Biochemist: The target is a YCII-related domain-containing protein.

Target sequence: MIIVTFKFKKPLEELLAKFEEHNKFLDEYFANNKFIASGPLEDKTGAIIVVMSDSLEEVKNMMKLDPFCIYDLVDLEFTLFQANKISSNLLSN

Starting antibody Fv: VH: QVQLVQSGAEVKKPGSSVKVSCKAFGGTSSLDIISWVRQAPGQGLEWMGRINLILGTTNYAQKFQGRVTLIADKSTNTAYMELSSLRSEDTAVYYCAGAKDFGAFIEDEIWGQGTMVTVSS VL: DIQMTQSPSSLSASVGDRVTITCRASQGILLFLAWYQQKPEKAPKSLIYAASVLESGVPSRFSGSGSGTDFTLTISSLQPEDFATYYCQQDYSRPFTFGGGTKVEIK

Structural biologist: All the structures and binding effects we discuss are model predictions, not experimental findings.

Biochemist: Numbering sequentially along each chain, the first round is heavy S29F/F102L/A104M. Does it improve recognition of the target?

Structural biologist: Yes, predicted recognition improves, and this becomes the current lead. The starting antibody cannot be placed reliably on the target, whereas the variant sets heavy Met104, in CDR-H3, against target Phe8, Phe19 and Pro40. Methionine's flexible, nonpolar side chain plausibly reaches into that patch as alanine cannot. Heavy Phe29 in CDR-H1 and heavy Leu102 in CDR-H3 make no consistent contact, but the substitutions arrive together, so none can take sole credit.

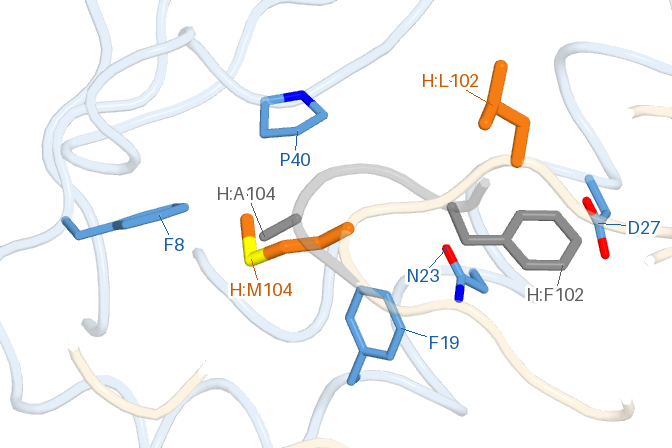
Heavy A104M and F102L, with old side chains in gray, new ones in orange, and target Phe8, Phe19, Asn23, Asp27 and Pro40 in blue. The close-ups each come from a single predicted structure, whose polar contacts are dashed; the text follows the consensus of the predictions, so the two can differ.

Biochemist: Should I worry about what light F32D does to binding?

Structural biologist: Yes, binding is predicted to be far worse. In the current lead, light Phe32 in CDR-L1 rests against target Leu12 and Lys44. With aspartate, no dependable binding mode emerges. A nearby lysine might seem to invite an acid, but much of its side chain is hydrocarbon, and I infer that the ring's nonpolar contact matters more than a possible charge pair.

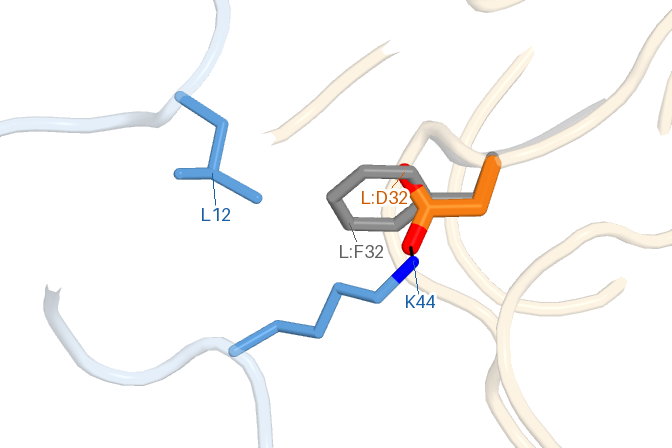
Light F32D, shown with target Leu12 and Lys44.

Biochemist: Is the heavy M104D variant going to bind worse than the current lead?

Structural biologist: Yes, far worse in the prediction. Methionine's contacts with target Phe8, Phe19 and Pro40 give way to an uncertain placement of the whole antibody. Aspartate is short and charged, and burying it among those rings would probably strip away its water without supplying a polar partner.

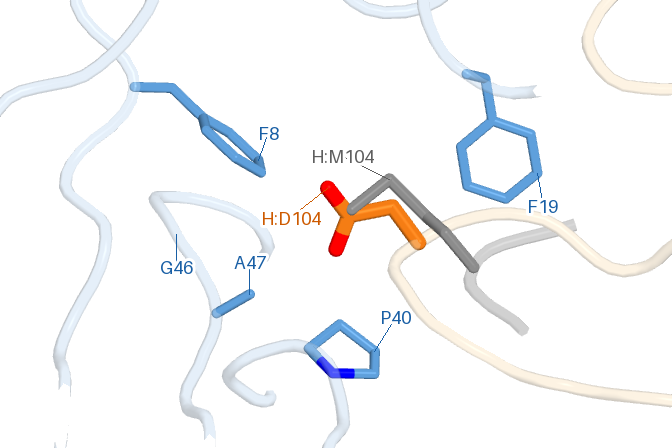
Heavy M104D, shown with target Phe8, Phe19, Pro40, Gly46 and Ala47.

Biochemist: Is it correct to say that light F32Q outperforms the current lead?

Structural biologist: No, it is predicted to underperform. The ring that meets target Leu12 and Lys44 is gone again, and the complex is again poorly defined. Glutamine is neutral and the setback is smaller than with aspartate, which suggests that losing the hydrophobic ring is costly in itself and a negative charge adds to the cost. Light Phe32 stays.

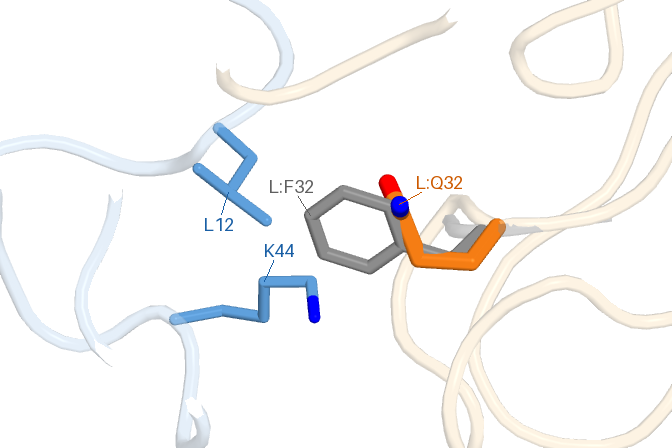
Light F32Q, shown with target Leu12 and Lys44.

Biochemist: Does light L31Y confer better recognition?

Structural biologist: No, modelled recognition worsens. Light Leu31 in CDR-L1 lies against Leu12 and Glu13 on a target helix, and with tyrosine the antibody has no clear docking position. The broad, rigid ring may fit that spot less well than leucine.

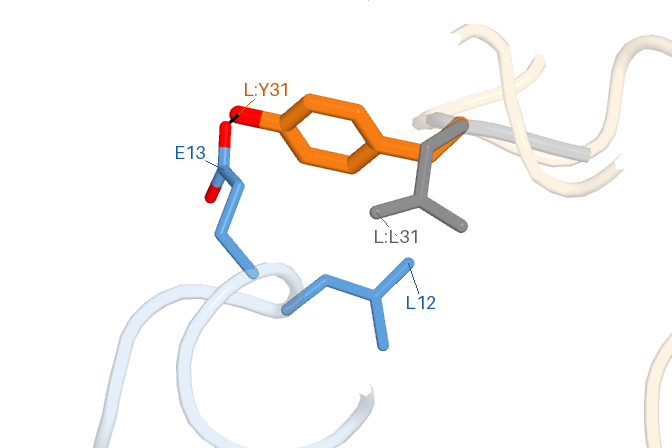
Light L31Y, shown with target Leu12 and Glu13.

Biochemist: And light L31R, at the same position? Should I be concerned for binding?

Structural biologist: Yes, it is expected to weaken. Arginine keeps the contacts with target Leu12 and Glu13, reaches Leu16 and forms a salt bridge with Glu13, so the contacts alone don't explain the loss. An exposed salt bridge often repays little of the cost of desolvating and ordering a long side chain. Taken with tyrosine, this suggests a preference for something compact and aliphatic, and the current lead keeps leucine.

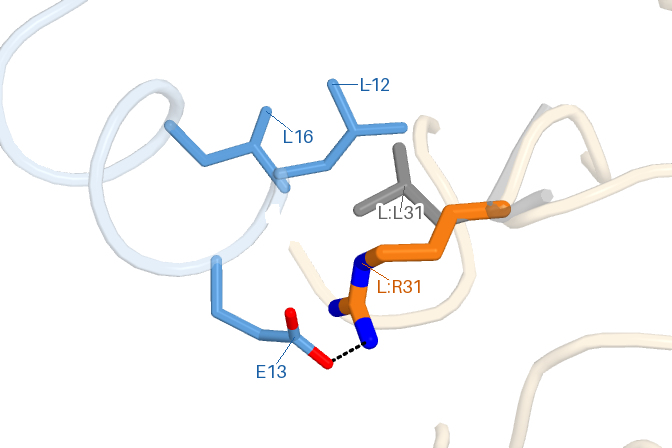
Light L31R, shown with target Leu12, Glu13 and Leu16.

Biochemist: Will heavy D101L bind the target worse?

Structural biologist: No, it is predicted to bind better, and it becomes the current lead. Neither aspartate nor leucine at this CDR-H3 position touches the target consistently, but the neighboring heavy Leu102 gains a contact with target Asn23. The benefit may be indirect, with the loop settling differently once a nonpolar residue replaces the charge.

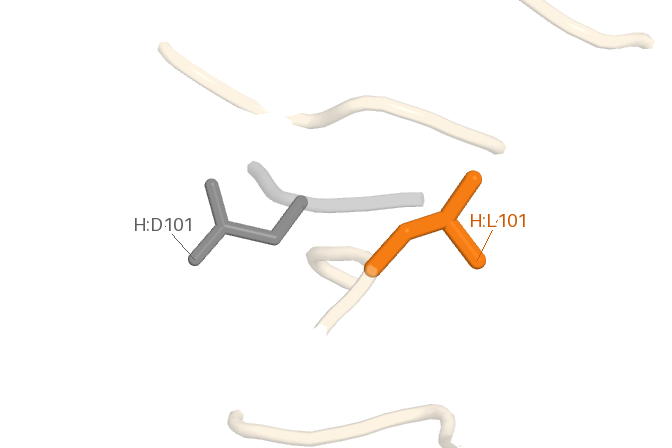
Heavy D101L, with the old binder laid onto the new pose and no target residue close enough to draw.

Biochemist: Would it be correct to say that heavy N52L outperforms that new lead?

Structural biologist: Correct, its computed binding is better, so it is carried forward as the current lead. This CDR-H2 position has no persistent target contact as either asparagine or leucine. Leucine could alter packing within the antibody, but the contacts offer no explanation.

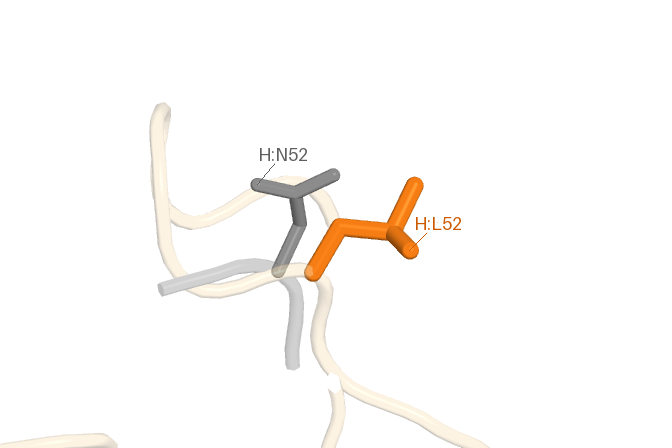
Heavy N52L, with no target residue near enough to show.

Biochemist: Does heavy D108N improve recognition?

Structural biologist: No, predicted recognition is about the same, so the current lead stands. Neither the acid nor the amide at this CDR-H3 position engages the target steadily. Elsewhere, heavy Glu107 comes close to the similarly charged target Glu20, and light Leu30 loses contact with target Leu12. Both shifts look unfavorable, yet there is no clear net cost.

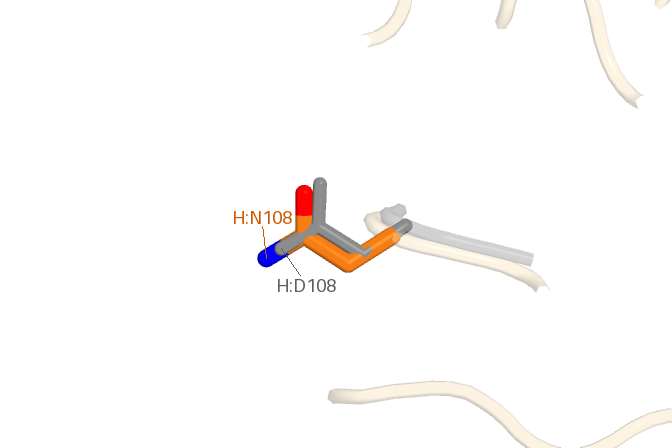
Heavy D108N, with no target residue within drawing range.

Biochemist: Is there reason to worry about binding with light V53Y?

Structural biologist: No, it seems to leave predicted binding alone. Valine and tyrosine at this CDR-L2 position both lean on target Leu16, although the variant loses the contact between light Leu30 and target Leu12. There appears to be room for a ring but no net reward, so valine stays.

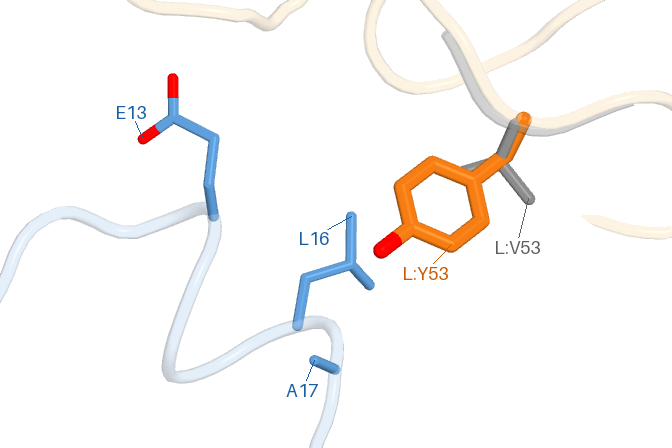
Light V53Y, shown with target Glu13, Leu16 and Ala17.

Biochemist: Is the heavy G103K variant going to bind less well?

Structural biologist: Yes, the predicted loss is large. Heavy Gly103 in CDR-H3 just grazes target Phe19 and Pro40, and with lysine no reliable complex emerges. There may be no space for a long, charged side chain, or the loop may need a backbone shape that glycine adopts easily. This round cannot separate those explanations.

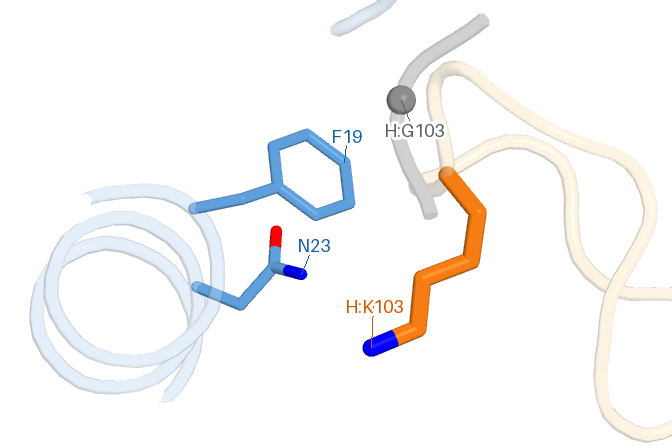
Heavy G103K, shown with target Phe19 and Asn23.

Biochemist: Is it fair to say that light A50D outperforms the current lead?

Structural biologist: No, it is predicted to underperform by a wide margin. Light Ala50 in CDR-L2 only brushes target Leu16, yet aspartate leaves the antibody's placement unresolved. A carboxylate beside that leucine probably loses hydration without compensation, so even a marginal contact can restrict which side chains fit.

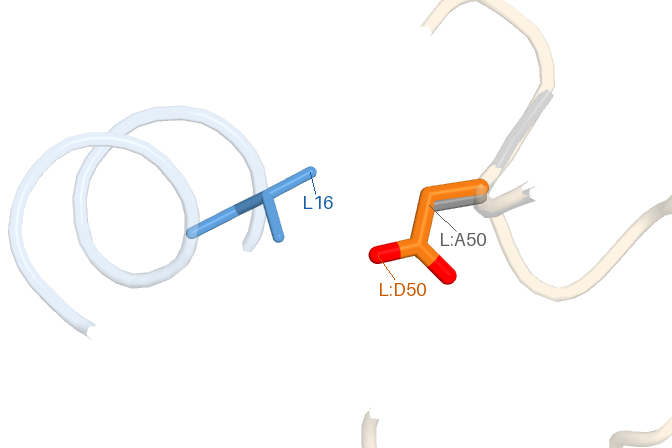
Light A50D, with the variant laid onto the earlier design's pose and target Leu16 shown.

Biochemist: Does light Y92F give improved recognition?

Structural biologist: No, computed recognition is essentially unaffected, and tyrosine is retained. Light Tyr92 in CDR-L3 sits against target Lys44 and makes a backbone hydrogen bond with it. Phenylalanine preserves both interactions, so the hydroxyl appears dispensable.

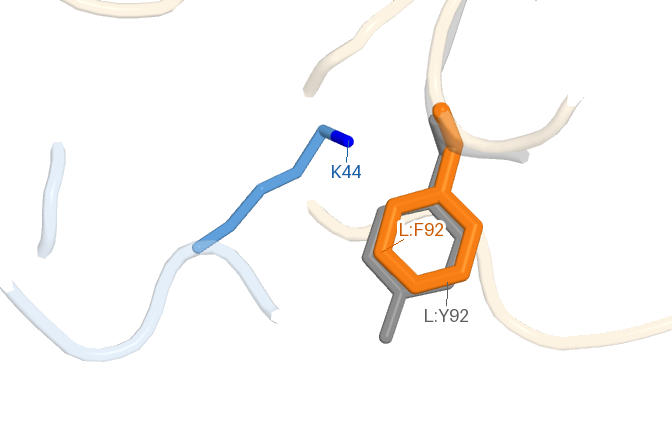
Light Y92F, shown with target Lys44.

Biochemist: Should I be worried that light L30F might disrupt binding?

Structural biologist: No, modelled binding stays about level. Leucine and phenylalanine at this CDR-L1 position both meet target Leu12, so either hydrophobic shape seems acceptable. Heavy Met104 also regains a contact with target Phe19 that the current lead lacks by this stage, but without an overall gain, and light Leu30 remains.

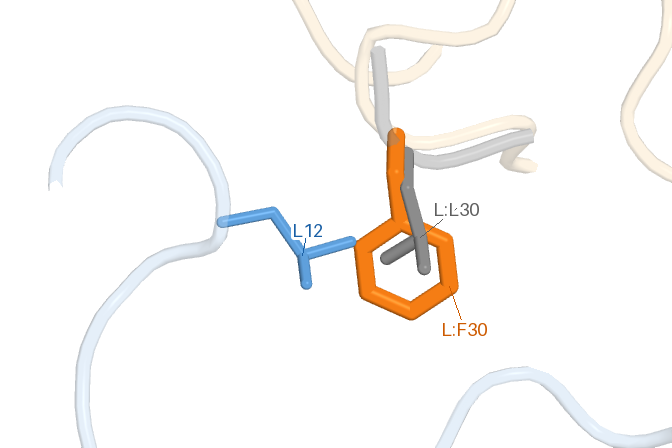
Light L30F, shown with target Leu12.

Biochemist: Will light Y92H bind the target worse?

Structural biologist: No, about equally in the prediction, so the current lead is unchanged. Histidine gives up tyrosine's packing against target Lys44 but keeps the backbone hydrogen bond. That bond survives with tyrosine, phenylalanine and histidine alike, which may explain the position's tolerance.

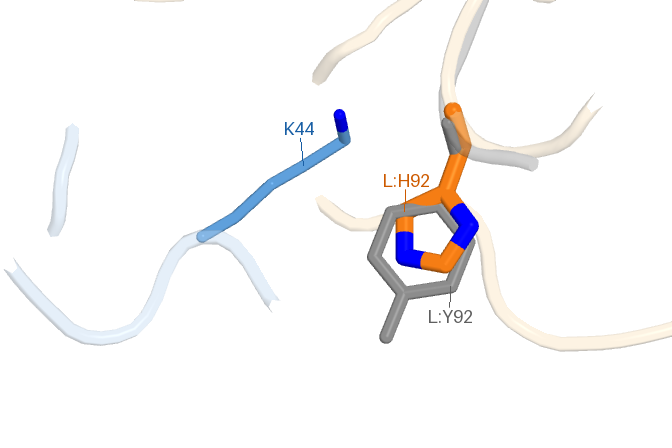
Light Y92H, shown with target Lys44.

Biochemist: Which design comes out best overall?

Structural biologist: The one carrying heavy S29F/N52L/D101L/F102L/A104M, with the light chain unchanged. It is predicted to bind far better than the start, though confidence in its interface is only moderate.

Final design: VH: QVQLVQSGAEVKKPGSSVKVSCKAFGGTFSLDIISWVRQAPGQGLEWMGRILLILGTTNYAQKFQGRVTLIADKSTNTAYMELSSLRSEDTAVYYCAGAKLLGMFIEDEIWGQGTMVTVSS VL: DIQMTQSPSSLSASVGDRVTITCRASQGILLFLAWYQQKPEKAPKSLIYAASVLESGVPSRFSGSGSGTDFTLTISSLQPEDFATYYCQQDYSRPFTFGGGTKVEIK

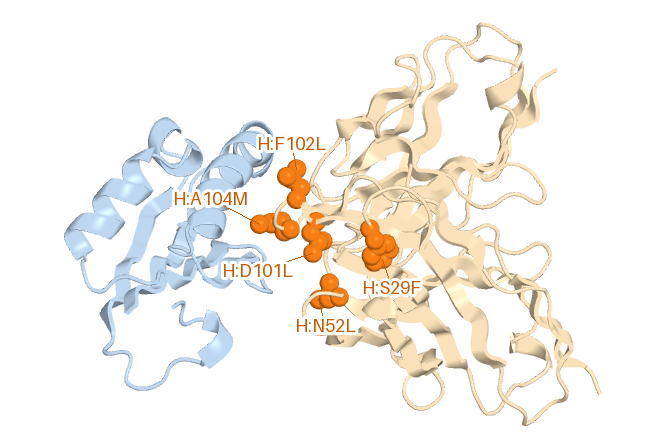
The whole final complex, with the target in pale blue, the binder in pale orange and the side chains that differ from the start as orange spheres.

Biochemist: So what does this target want from a binder?

Structural biologist: The predictions favor a largely hydrophobic surface built around CDR-H3 and CDR-L1. In the final model, heavy Met104 reaches target Phe8, Leu12, Pro40 and Lys44, heavy Leu102 now meets target Phe19, and heavy Phe105 covers target Leu16 and Phe19. Light Leu30, Leu31 and Phe32 gather around target Leu12, while light Val53 touches target Leu16. The polar links are light Tyr92's backbone hydrogen bond with target Lys44 and light Arg94's salt bridge with target Glu42, although no round tests light Arg94 or heavy Phe105.

Among the residues tried, the preferences are flexible, nonpolar methionine at heavy 104, an aromatic ring at light 32, leucine at light 31, and small residues at heavy 103 and light 50. Leucines at heavy 52 and 101 also help predicted binding, apparently indirectly. Light 30, 53 and 92 accept the alternative rings tried without benefit.

The predictions argue against aspartate at heavy 104, light 32 or light 50, glutamine at light 32, lysine at heavy 103, and tyrosine or arginine at light 31. Around this nonpolar patch, they favor a close hydrophobic fit over added charge, even where that charge can form a salt bridge.